# A helical minibinder against a Lactiplantibacillus flavodoxin-like protein

The starting design is a 63-residue minibinder that lays its second helix across a flavodoxin-like domain-containing protein from Lactiplantibacillus. All structures and changes in binding described here come from computation, not experiment.

Target sequence: MVHNHSDNQSREDRQAHQTTNRKGKRATQKTIVIYFSETGTTKQAAQKIGQQLGVKTVALKPKQAYSKEYTKMASTAKAQVDRNQHPELAKLNVDLSQYQTIWLGFPTWFHRPPMLINSFFDDVQLKNKTIIPFTTSASSNISESMPYLKKMVKNKQITLHKGLTANDDQAIDKFVKQNK

Starting binder sequence: MKRLTEEDLKELRRDLEDFIKDLEKFLKSKGEEKREAFYDAELALEVFQARANKVMKMAKREV

On the binder's second helix, Tyr39 rests against target Phe110 and His111, Glu42 hydrogen-bonds to a serine-rich target loop, and Glu46 bonds to target Thr39 and Thr41. Binder Leu43 nestles among target Tyr70, Met73, Ala74, Trp109 and Phe110, while the first helix reaches Tyr70 through Asp18 and Asp22. Each trial alters the working design, the best binder so far.

## The polar contacts and their neighbours

Trial 1 swaps Asp18 to Asn and Glu46 to Lys, and predicted affinity decreases sharply. Asp18 had bonded to target Thr71, and Glu46 to target Thr39 and Thr41. The variant cannot be placed reliably, so its contacts are unknown. Lysine cannot accept hydrogen bonds from threonine as glutamate can, which may contribute.

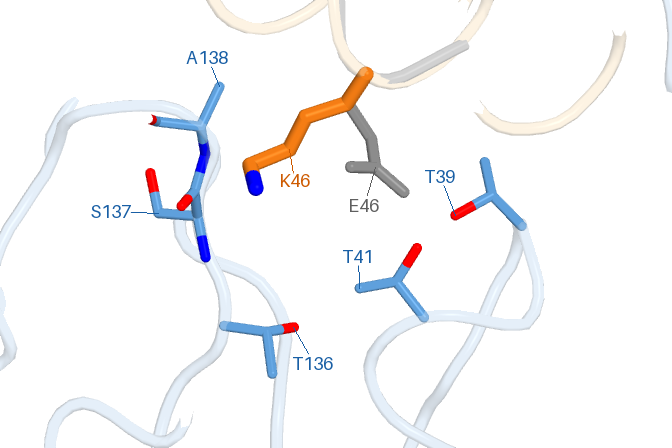
Glu46 to Lys, overlaid on the starting pose near target Thr39 and Thr41, with the old side chain gray, the new one orange and target residues blue. Only one of the repeated predictions is pictured each time, with dashes for its possible hydrogen bonds; the description keeps to bonds found in a majority of the models.

Trial 2 combines Asp18 to Asn with Glu42 to Thr and is far inferior by the score. No dependable pose emerges. Glu42 had bonded to the side chains of target Ser137, Ser139 and Ser140 and to the loop's backbone, a network that short, neutral threonine probably cannot maintain. The swap at 18 could also play a part.

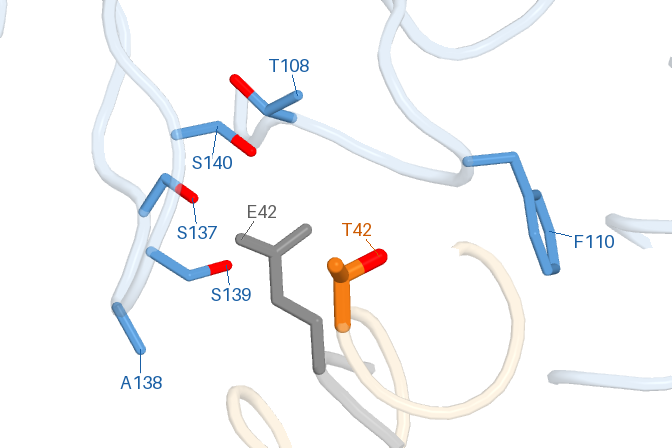
Glu42 to Thr beside target Ser137, Ser139 and Ser140.

In trial 3, Tyr39 to Leu and Leu45 to Phe give a much poorer predicted binder, with an uncertain position. Leucine lacks the ring that lay against target Phe110 and His111 and the hydroxyl that bonded to Glu144. Phenylalanine adds bulk where Leu45 met target Ala138. Either swap could be responsible.

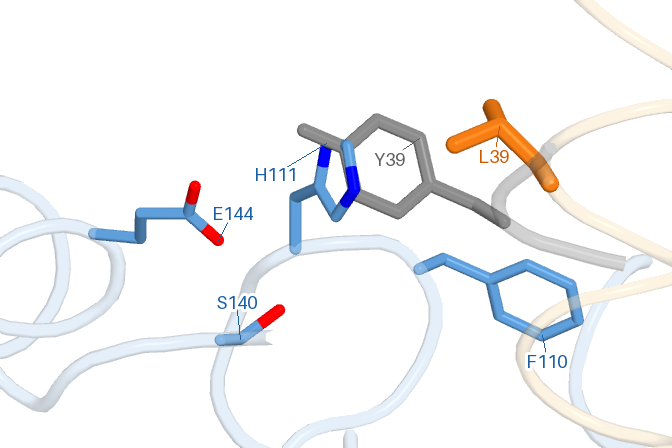
Tyr39 to Leu near target Phe110, His111 and Glu144.

Trial 4, Leu45 to Ala with Glu46 to Pro, is predicted to destabilize the complex greatly. The model offers no trustworthy arrangement. Alanine offers less surface to target Ala138, while proline cannot make glutamate's bonds to the threonines and, lacking a backbone NH, may distort the binding helix.

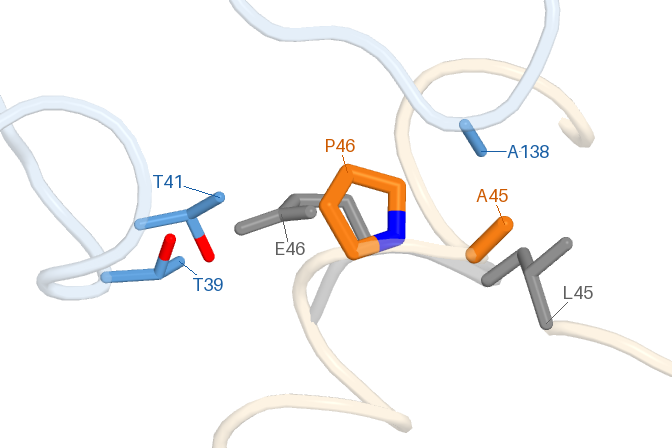
Leu45 to Ala and Glu46 to Pro, overlaid on the starting pose near target Thr39, Thr41 and Ala138.

Trial 5 swaps Asp40 to Lys and Glu42 to Asp, leaving predicted affinity about the same. Lys40 gives up the salt bridge to target Lys78 but adds a bond to Tyr70 and contact with Phe110. Asp42 still bonds to target Ser137 and Ser139, though not Ser140, suggesting that a shorter carboxylate can serve this loop. Neither swap is kept.

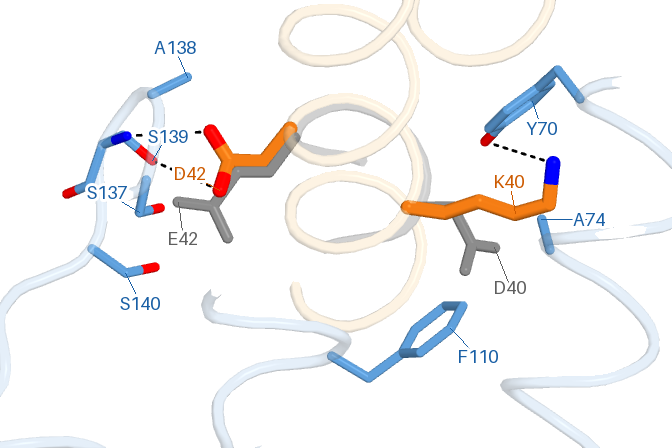
Asp40 to Lys and Glu42 to Asp, with target Tyr70, Phe110 and the serine-rich loop.

## The margins of the interface

Trial 6 changes Lys28 to Asn, and the variant is essentially level by the score. Neither side chain at this first-helix position makes lasting contact with the target, which probably explains the indifference. Lys28 stays.

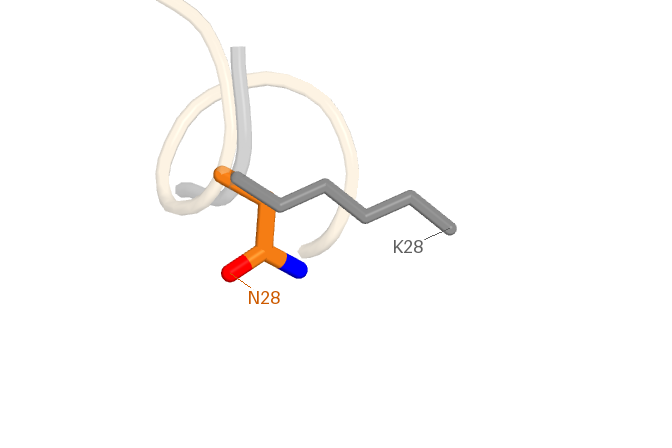
Lys28 to Asn, with no target residue near enough to draw.

With Arg35 to His and Glu36 to Tyr, trial 7 is expected to be a much weaker binder. Its placement is unresolved. Arg35 had bonded to target His111, and Glu36 had only grazed Lys78. Such modest contacts do not readily explain so large a loss.

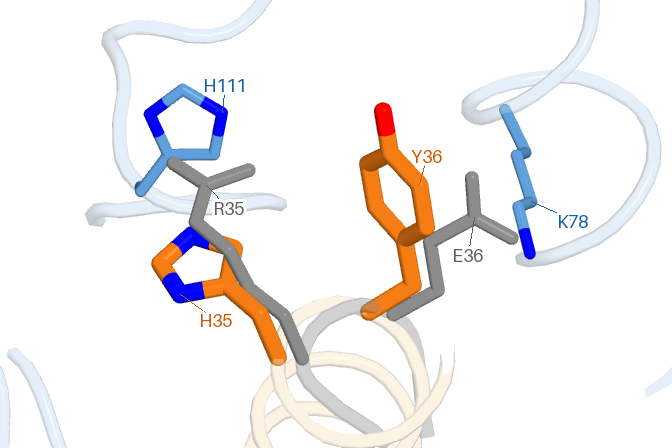
Arg35 to His and Glu36 to Tyr, overlaid on the starting pose near target His111 and Lys78.

Trial 8 pairs Glu36 to Arg with Glu46 to Asn, and predicted affinity decreases steeply, with no reliable pose. Arginine would bring positive charge near target Lys78, and the shorter asparagine may miss the threonines that Glu46 reached. The two effects cannot be separated.

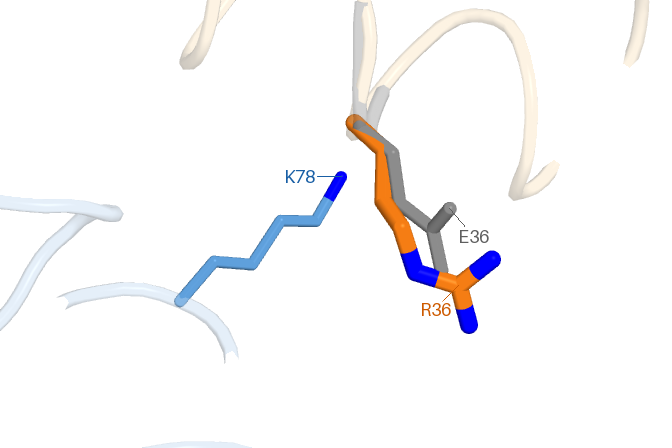
Glu36 to Arg, overlaid on the starting pose near target Lys78.

## The threonine pocket, the serine loop and target Tyr70

Trial 9 swaps Asp15 to Ser and Glu46 to Tyr, and is predicted to stabilize the complex. Tyr46 gives up glutamate's bonds but fits against target Thr41, Pro107, Thr136, Ser137 and Ala138, and hydrogen-bonds to Thr42 and Thr136. A ring with a polar tip seems well suited to a pocket lined with threonines. Ser15 loses aspartate's faint contact with target Tyr70, and the bonds from binder Asp22 and Arg35 disappear. The contacts point toward Tyr46, although the swaps are not tested apart. Both enter the working design.

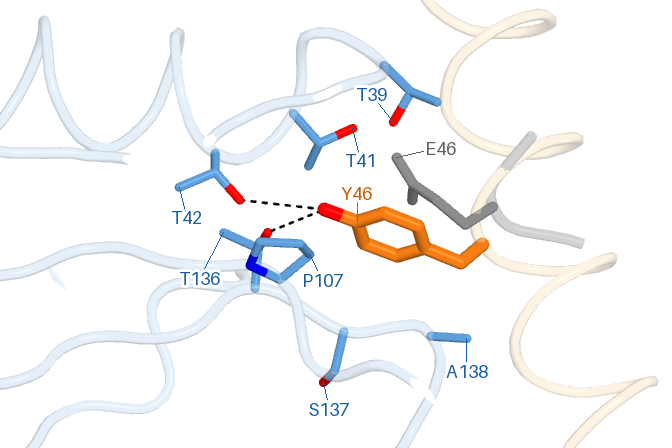
Glu46 to Tyr among target Thr41, Thr42, Pro107 and Thr136.

Trial 10 changes Glu42 to Met alone, and the result is a far poorer predicted binder that the model cannot position with confidence. Methionine has similar length but no carboxylate to accept bonds from target Ser139 and Ser140. Together with the threonine and aspartate variants, this suggests that the acidic group matters more than exact reach.

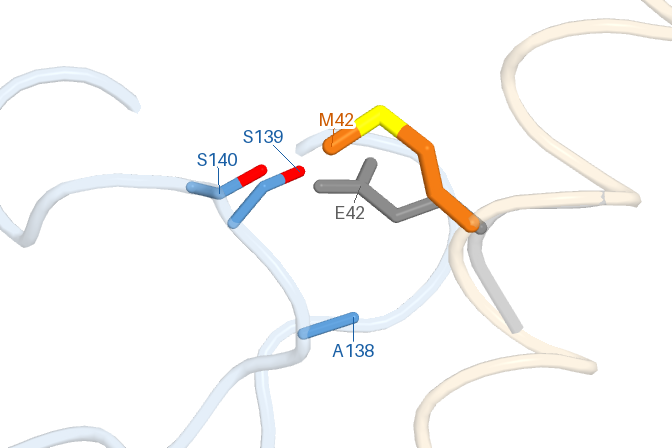
Glu42 to Met, overlaid on the working design's pose near target Ser139 and Ser140.

Trial 11 makes Ala44 to Arg and Lys57 to Arg, and is greatly inferior by the score. No convincing pose is found. Ala44 had sat against target Tyr70 and bonded to it through the backbone, so arginine may be too bulky there. Lys57 had bonded to target Gln44, and its replacement is milder but cannot be ruled out.

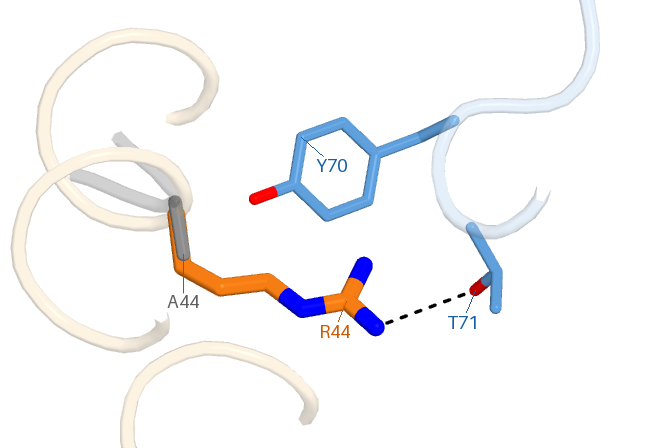
Ala44 to Arg beside target Tyr70 and Thr71.

Trial 12, Val47 to Trp, is expected to be a stronger binder. Valine touched only target Tyr70, whereas tryptophan spans Thr39, Tyr70 and Met73, and binder Ala50 gains contact with target Thr39. The broad indole probably covers surface that valine left open. This single swap earns the credit and joins the working design.

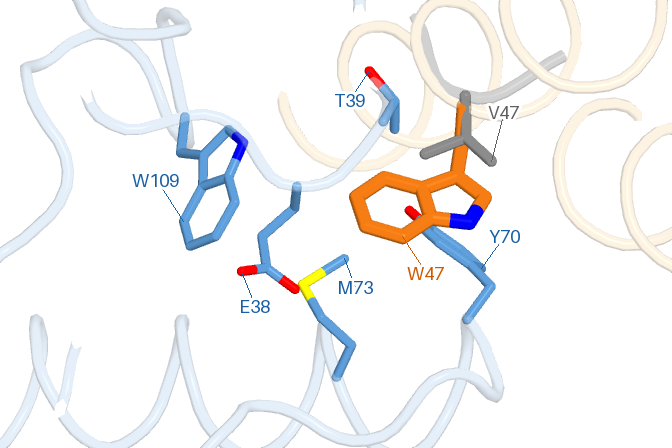
Val47 to Trp among target Thr39, Tyr70, Met73 and Trp109.

In trial 13, Tyr46 to Phe and Trp47 to Val make predicted affinity decrease markedly, leaving the pose in doubt. The variant gives up tryptophan's broad contact and tyrosine's bonds to target Thr42 and Thr136. It differs from the trial 9 design only by the hydroxyl at 46, so a ring in this pocket appears to need a polar tip.

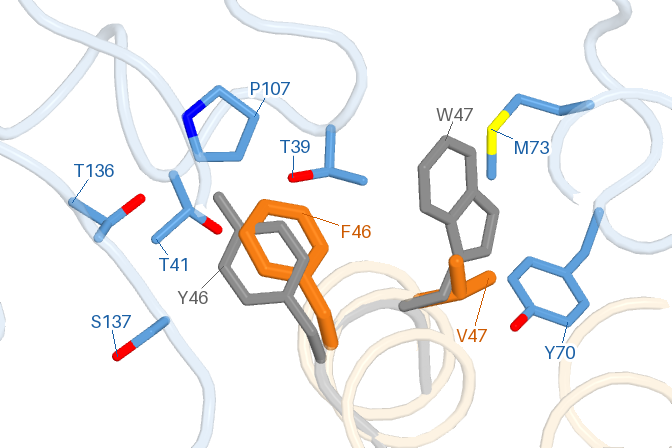
Tyr46 to Phe and Trp47 to Val, overlaid on the working design's pose near target Thr41, Tyr70, Met73 and Thr136.

## The first helix and the rim near target Lys78

Trial 14 swaps Asp18 to Glu and Phe38 to Ala, with little change in predicted affinity. Glutamate leans on target Tyr70 as aspartate did, and neither residue at 38 holds a steady target contact. The working design is unchanged.

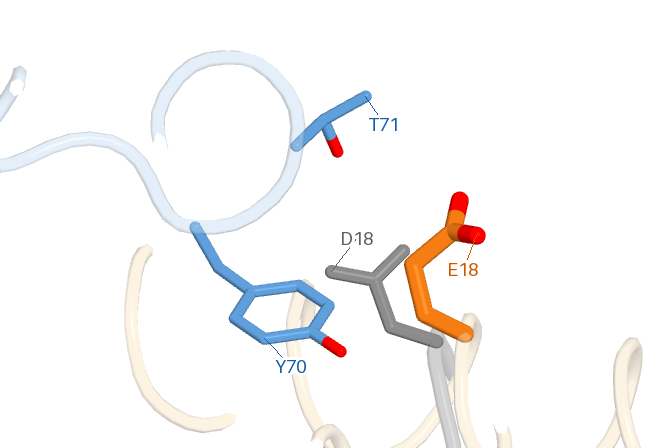
Asp18 to Glu beside target Tyr70 and Thr71.

Trial 15 tests Asp18 to Asn alone and gives a comparable predicted binder, so Asp18 stays. Contact with target Tyr70 persists without the charge. This shifts suspicion in trials 1 and 2 toward the swaps at 46 and 42, though Asp18 then had a bond to target Thr71 that it now lacks.

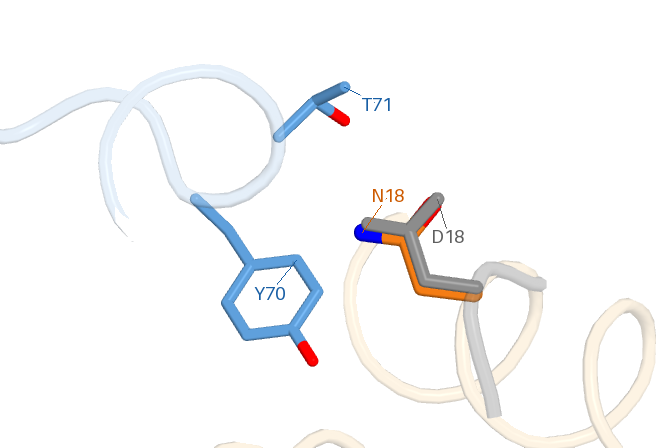
Asp18 to Asn beside target Tyr70 and Thr71.

Trial 16, Ser15 to Leu with Asp40 to Ser, is superior by the score. Leu15 reaches target Tyr70, which serine did not steadily touch, placing a hydrophobic side chain against the ring. Ser40 forfeits the salt bridge to target Lys78 and only brushes Tyr70 and Phe110. Leucine's new contact is a plausible cause, but neither swap is isolated. Both are carried forward.

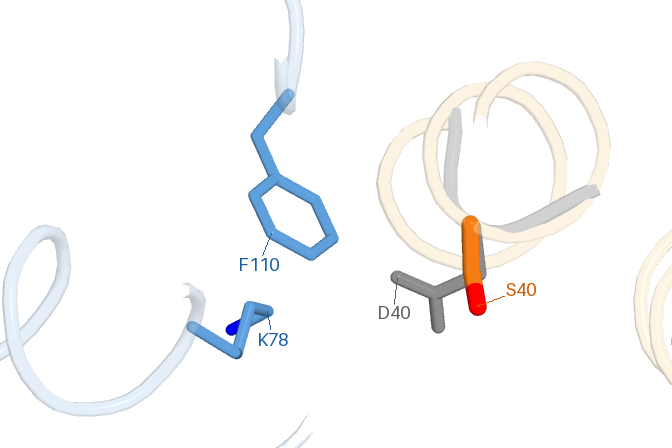
Asp40 to Ser near target Lys78 and Phe110.

## The aromatic contacts at binder positions 39 and 46

Trial 17 swaps Tyr39 to Trp and Tyr46 to Ser, and is predicted to leave the complex about as stable. Trp39 stays against target Phe110 and His111 but loses tyrosine's bond to His111. Ser46 merely skims target Ala138, while binder Glu42 gains contact with Ser139. The contacts do not explain why vacating the pocket costs so little, though tryptophan may compensate. Neither swap is adopted.

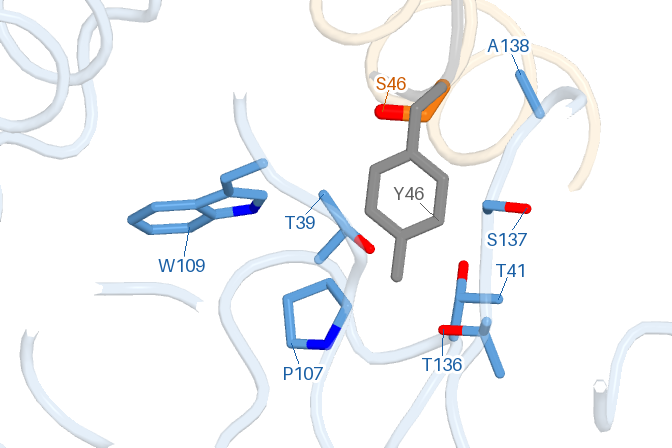
Tyr46 to Ser near target Thr41, Pro107, Thr136 and Ala138.

Trial 18, Tyr39 to Ala with Tyr46 to His, is expected to be a weaker binder. Ala39 still meets target Phe110 and His111, but with less surface and no hydrogen bond. His46 touches target Thr41, Thr136 and Ser137 without tyrosine's bonds. Binder Arg35 and Phe38 gain contact with target His111, apparently too little to offset shrinking both side chains. Both tyrosines stay.

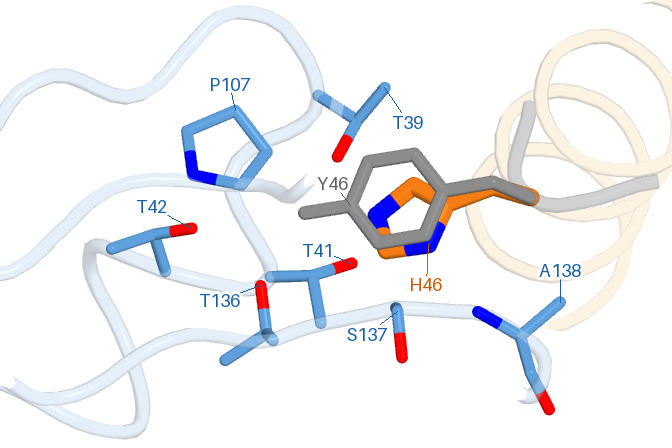
Tyr46 to His among target Thr41, Thr136 and Ser137.

## What this target wants from a binder

The best design overall comes from trial 16 and carries Asp15 to Leu, Asp40 to Ser, Glu46 to Tyr and Val47 to Trp. It is a far better predicted binder than the start, with a confidently modelled interface.

Final binder sequence: MKRLTEEDLKELRRLLEDFIKDLEKFLKSKGEEKREAFYSAELALYWFQARANKVMKMAKREV

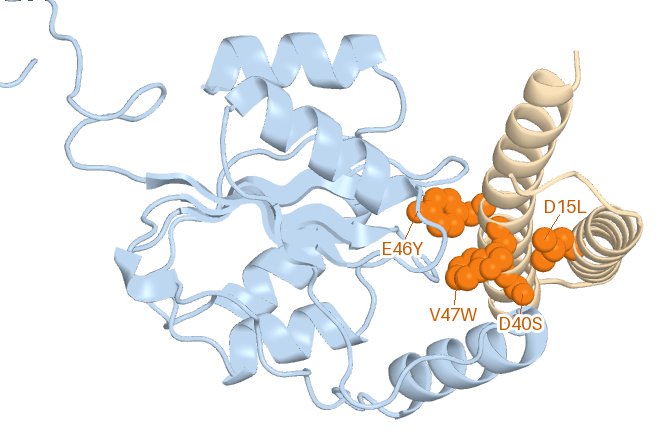
The final complex, with the target pale blue, the binder pale orange and the side chains that differ from the start as orange spheres.

The predictions favor a carboxylate at binder position 42 for the serine loop and tryptophan at 47 across target Thr39, Tyr70 and Met73. They favor tyrosine at 46 to fill the threonine pocket and bond within it, although serine is tolerated alongside Trp39. An aromatic at 39 suits target Phe110 and His111. Leu15, Leu43 and a small Ala44 surround target Tyr70, though Leu43 is never varied. Positions 18, 28, 38 and 40 appear more forgiving, and Glu36 supplies the final salt bridge to target Lys78.

The clearest things to avoid, by these predictions, are losing the acid at 42 and putting phenylalanine at 46. Paired swaps also suggest caution with lysine, proline, asparagine or histidine at 46, a nonaromatic residue at 39, bulk at 44, and replacing Glu36 or Leu45.